Nanobody mutations against a DUF370 domain-containing protein

The target is a DUF370 domain-containing protein from Bacillota, possibly one domain of it. The site takes in a helical surface, neighbouring strand residues and a long loop with both hydrophobic and charged side chains.

Target sequence: MFIHIGNNNTVLVKDIIAILDKDTVESSETTKNFIERLIKKGLLFNFEDKEIKSYVIIGSDNKNSKYGLYTSSISSQALYQRINR

Starting binder, a 124-residue nanobody: ELQLVESGGGLVQAGGSLTVSCAASGRFSRIYLMGWSRQAPGKERELVAGITIGGYTNYADSVKGRFTISRDNAKNTLYLQMNSLKPEDTAMYYCAAADTESIRGLRFLNLPYWGQGTQVTVSG

Numbering is sequential along each chain and follows no antibody scheme. Residues belong to the binder unless marked as the target's. At the start, CDR1 and CDR2 rest against target Ile39, Leu44, Phe45 and Phe47, while CDR3 stretches from the helices to the loop's charged segment.

All structures and outcomes here are computed predictions, and real binding may differ. Each step mutates the template, meaning the best design so far.

1. What verdict describes the predicted binding consequence of G50L with N58L? Result: Decline. In the template's CDR2, Asn58 rests on target Phe47 and Gly50 grazes it. The variant cannot be placed with confidence, so its contacts are unknown. Crowding near the ring is possible, but neither leucine can be singled out.

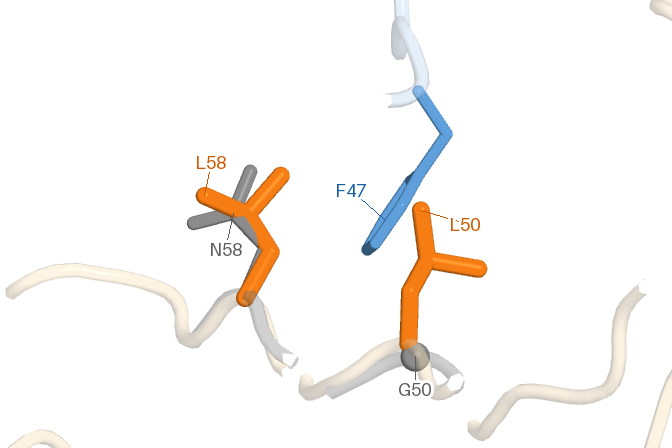
G50L and N58L are laid onto the earlier pose near target Phe47, with old side chains gray, new ones orange and target residues blue. The close-ups each come from a single predicted structure, whose polar contacts are dashed; the text goes by what most predictions agree on, which may be fewer bonds.

2. Which direction does predicted affinity move with G50E and Y56F? Result: Downward. Glutamate brings a charge to a position near target Phe47, while Tyr56, which lies against target Phe45, loses its hydroxyl. A charge may be unwelcome beside this aromatic surface, but no reliable pose emerges to show it.

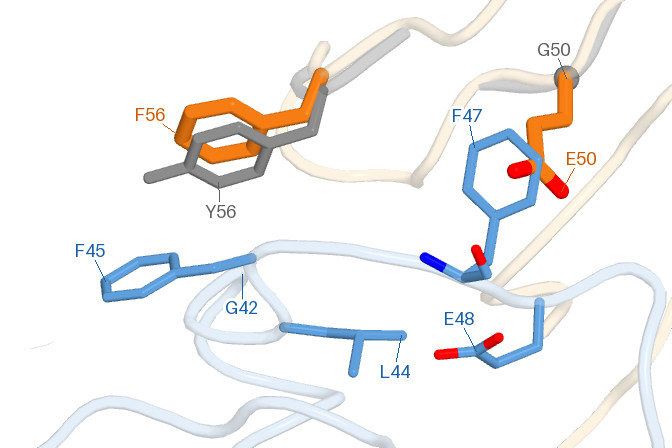
G50E and Y56F are laid onto the earlier pose near target Leu44, Phe45 and Phe47.

3. Is L106F expected to favour binding or disfavour it? Result: Neither, it seems. Leu106 in CDR3 only brushes target Lys50 and Ile52, whereas phenylalanine settles among target Ile39, Leu44, Ile52, Tyr55 and Thr71. However, Thr100 leaves target Glu36 and Arg104 leaves target Glu26, perhaps cancelling the gain.

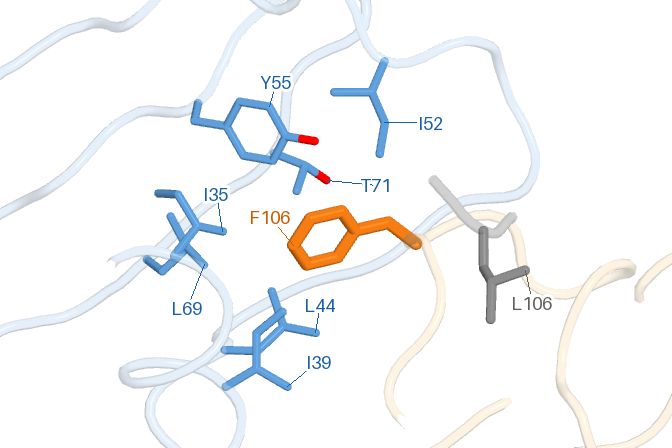
L106F is shown in the new pose among target Ile39, Leu44, Ile52, Tyr55 and Thr71.

4. What is the modelled effect of T52R with I103G on binding? Result: Decline. Thr52 in CDR2 touches target Leu44, and Ile103 in CDR3 meets target Ile35 and Ile39 while its backbone hydrogen-bonds to target Tyr55. The variant's placement is uncertain. Either arginine's charged bulk or the missing isoleucine side chain could be responsible.

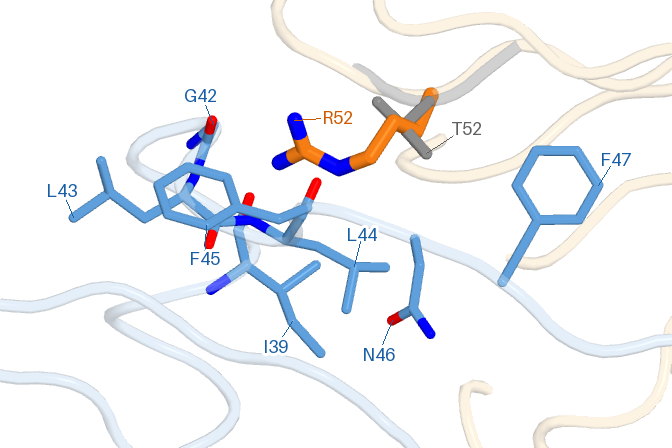
T52R is laid onto the earlier pose near target Leu44 and Phe47.

5. Which way does computed affinity move with R104S? Result: Nowhere; it stays about level. Serine removes a possible repulsion between CDR3 and target Lys32 but gives up contact with target Glu26. Leu106 gains packing while Thr100, Arg107 and Phe108 lose some, so the changes may balance. The starting design remains the template.

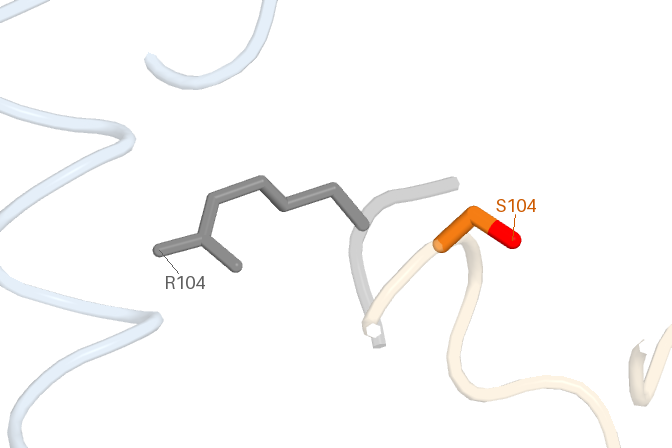
R104S is shown in the new pose, with no target residue close enough to draw.

6. Are I51F and E101P together predicted to favour binding or disfavour it? Result: They favour it greatly, and both enter the template. Glu101 in CDR3 skims target Glu36, whereas proline sits against target Ile39 and Lys40, plausibly a better match than one acid near another. Position 51 in CDR2 remains marginal to target Phe47. The pose shifts: Asn58 hydrogen-bonds to the backbone of target Phe47 and framework Leu47 reaches target Glu48, while Tyr32 and Ile103 leave target Ile39. This step cannot divide the credit between the mutations.

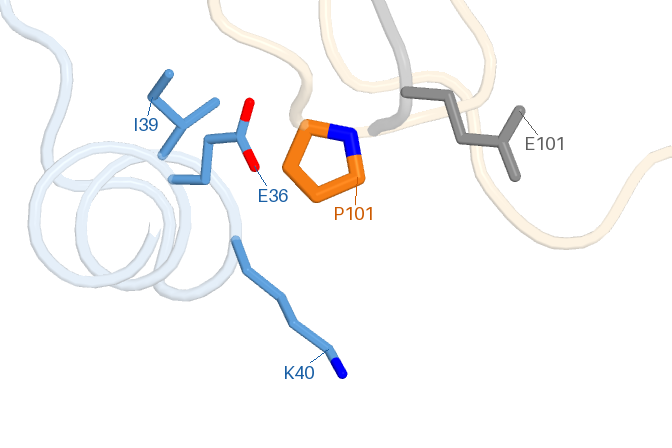
E101P is shown in the new pose beside target Glu36, Ile39 and Lys40.

7. What verdict sums up the expected binding consequence of G105P? Result: Decline. Gly105 in CDR3 lightly touches target Phe47, and proline makes no lasting contact. So small a loss explains little, though proline's ring may restrict the loop's backbone unfavourably.

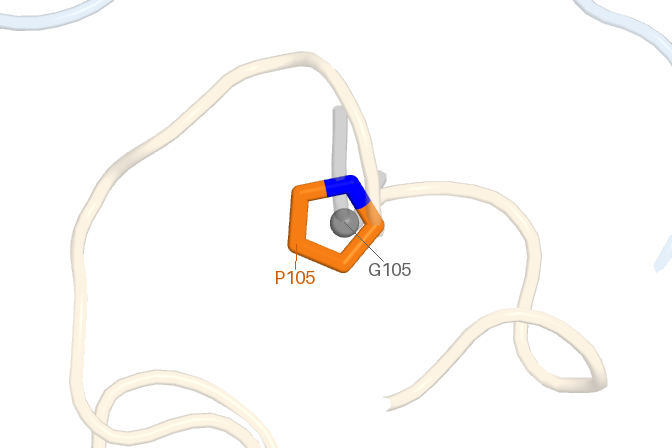
G105P is shown with no target residue within drawing distance.

8. Which direction does predicted affinity move with G105L? Result: Upward, and the mutation is kept. Leucine, like glycine, hardly reaches target Phe47, but the Phe108 backbone gains a hydrogen bond to target Asp49. The benefit may be indirect, with leucine supporting a loop shape that proline cannot.

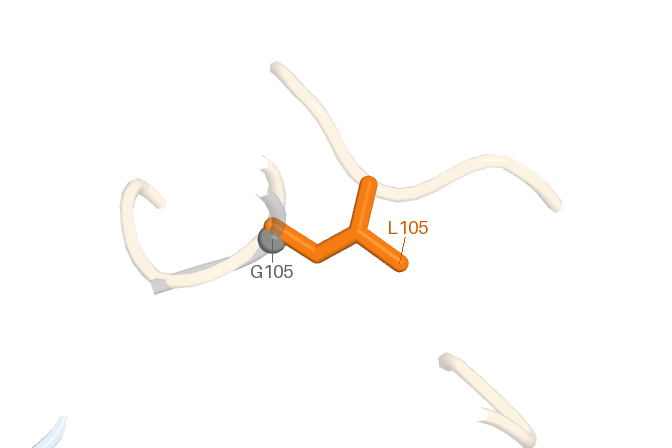
G105L is shown with no target residue near enough to include.

9. Does L109R favour modelled binding or disfavour it? Result: Favours it, and it joins the template. Leu109 in CDR3 already lies against target Asp49 and hydrogen-bonds to it through its own backbone. Arginine preserves both interactions and adds a salt bridge to that aspartate, the likely source of the gain. Arg107 also picks up target Ile52.

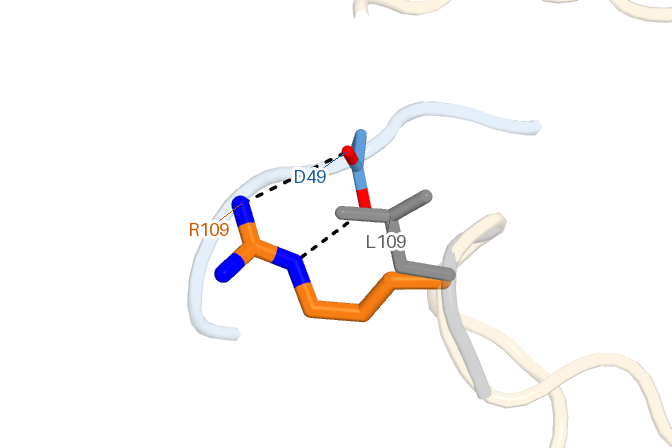
L109R is shown beside target Asp49.

10. How would you sum up the predicted binding consequence of R107Y? Result: Decline, and a large one. Arg107 in CDR3 runs along target Lys50, Glu51 and Ile52, hydrogen-bonding to the lysine's backbone. Tyrosine contacts target Asp49 through Glu51 without that bond, and Arg109 loses its backbone bond to target Asp49. A rigid ring seems to fit this loop poorly.

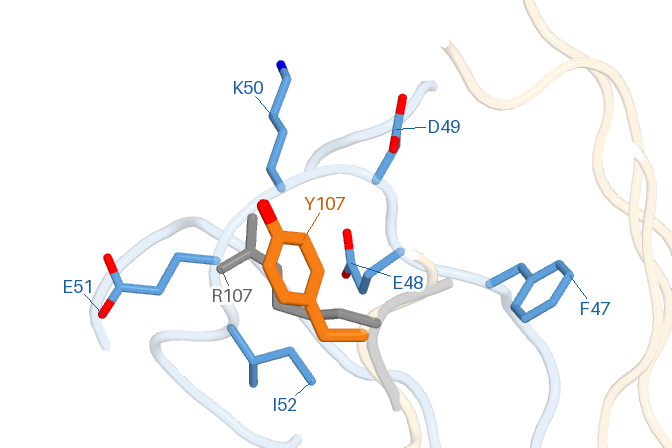
R107Y is shown along target residues Phe47 through Ile52.

11. Where does computed affinity go with N58S and L106R? Result: Sharply downward. The shorter serine loses asparagine's packing against target Asn46 and its bond to the backbone of target Phe47. Arg106 trades leucine's hydrophobic contacts with target Ile39 and Ile52 for a salt bridge to target Glu26, close to the like charge of target Lys22. Either mutation could be costly.

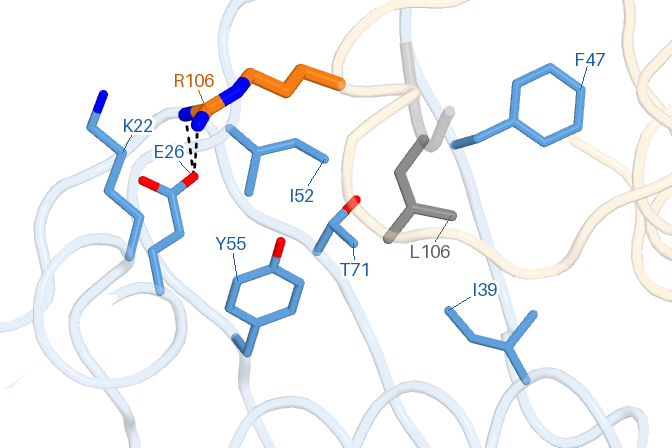
L106R is shown with target Lys22, Glu26, Ile39 and Ile52.

12. Is Y32Q expected to favour binding or disfavour it? Result: Disfavours it strongly. Tyr32 in CDR1 leans on target Lys40, while glutamine only grazes target Ile39 and Lys40. The ring probably offers lysine's long side chain a broad surface that glutamine lacks.

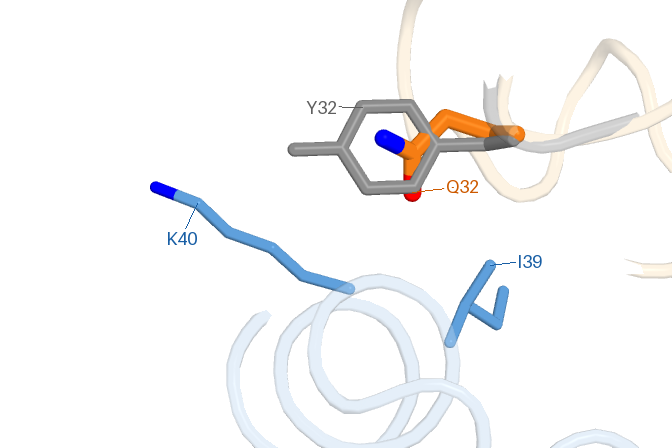
Y32Q is shown beside target Ile39 and Lys40.

13. Briefly, what is the modelled binding consequence of P101N with R107N? Result: A steep decline. Asn101 loses proline's hold on target Ile39 and Lys40. Asn107 keeps the bond to the backbone of target Lys50 but no longer reaches target Glu51 or Ile52. The pose also shifts, and this pairing alone cannot apportion the loss.

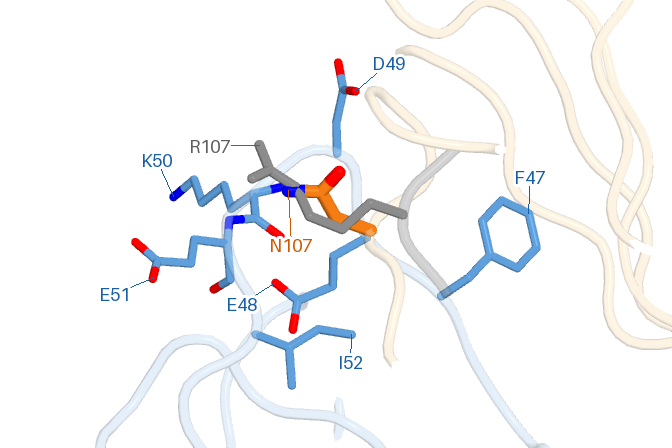
R107N is shown along target residues Phe47 through Ile52.

14. Which direction does predicted affinity move with G54V and F108M? Result: Downward. Val54 in CDR2 makes firmer contact with target Gly42. Met108 in CDR3 retains phenylalanine's contacts with target Phe47, Glu48 and Asp49 and adds a backbone hydrogen bond to the aspartate. These contacts do not explain the decline.

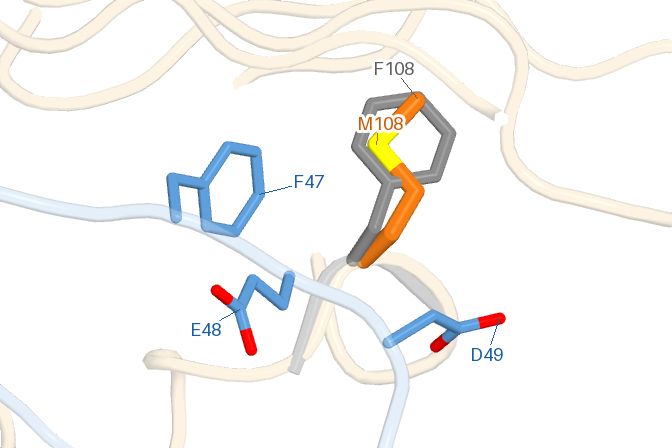
F108M is shown beside target Phe47, Glu48 and Asp49.

15. Does R30Q favour computed binding or disfavour it? Result: Neither, it seems. Arg30 in CDR1 scarcely meets target Lys40, and glutamine has no persistent contact, suggesting a peripheral position. The template keeps arginine.

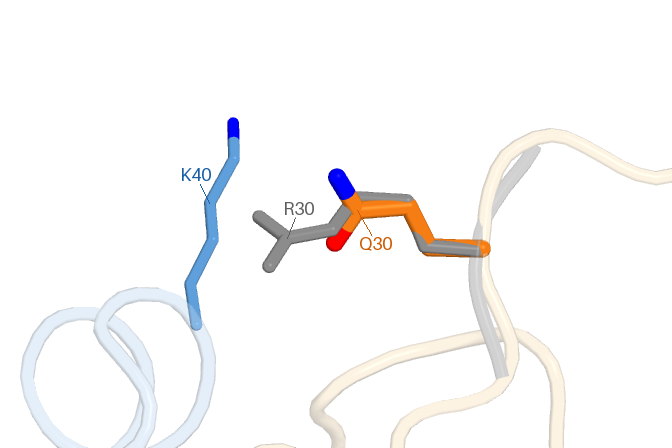
R30Q is shown near target Lys40.

16. In short, what is the predicted binding consequence of P101N alone? Result: Decline, by a wide margin. Contact with target Ile39 and Lys40 disappears at this position and the pose shifts, taking Tyr32 off target Lys40 and Ile103 off target Lys32. This isolates proline's value over asparagine, which probably combines nonpolar packing with a stiffer CDR3.

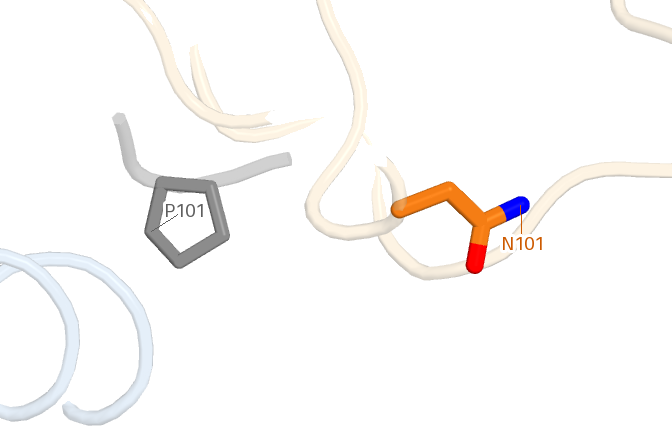
P101N is shown in the new pose, with no target residue close enough to draw.

17. Which way does expected affinity move with S102R and R107Q? Result: Far downward. Position 102 in CDR3 stays at the fringe of target Glu36, now also brushing target Ile39. Gln107 keeps arginine's hydrogen bond and packing along target Lys50 to Ile52, so the contacts leave the drop unexplained. Losing a positive charge near the acidic loop residues may matter, as may the added bulk at 102.

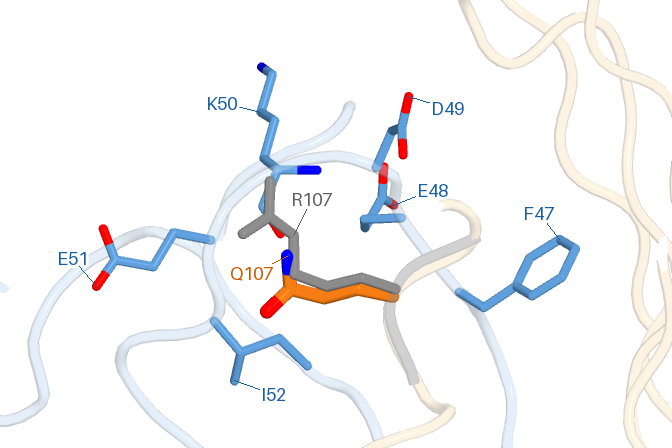
R107Q is shown along target residues Phe47 through Ile52.

The best design overall is the template from step 9. It carries I51F, E101P, G105L and L109R, has a confidently modelled interface, and is predicted to bind far better than the start.

Final sequence: ELQLVESGGGLVQAGGSLTVSCAASGRFSRIYLMGWSRQAPGKERELVAGFTIGGYTNYADSVKGRFTISRDNAKNTLYLQMNSLKPEDTAMYYCAAADTPSIRLLRFRNLPYWGQGTQVTVSG

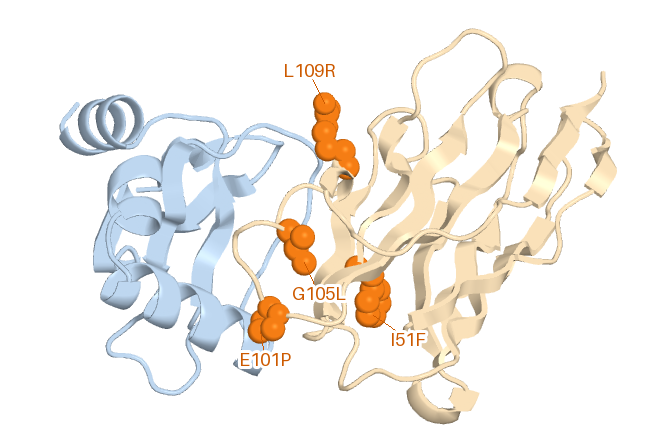
The final complex is shown with the target pale blue, the binder pale orange and the side chains that differ from the start as orange spheres.

At the target helix bearing Ile39 and Lys40, the predictions favour a compact, rigid Pro101 and an aromatic Tyr32. Along the target loop from Asp49 to Ile52, they favour long, positive side chains: Arg107 for packing and a hydrogen bond to the backbone, and Arg109 for a salt bridge. Leucine is preferred at 105 despite little direct contact. Paired mutations suggest, less firmly, keeping hydrophobic Ile103 and Leu106, aromatic Tyr56 and Phe108, hydrogen-bonding Thr52 and Asn58, and small Gly50.

The predictions argue against proline at 105, polar amides at 32 or 101, and tyrosine at 107. Extra contacts alone are a poor guide: a salt bridge accompanies better predicted binding at 109, where existing packing survives, but not in the variant where it replaces Leu106's hydrophobic contacts.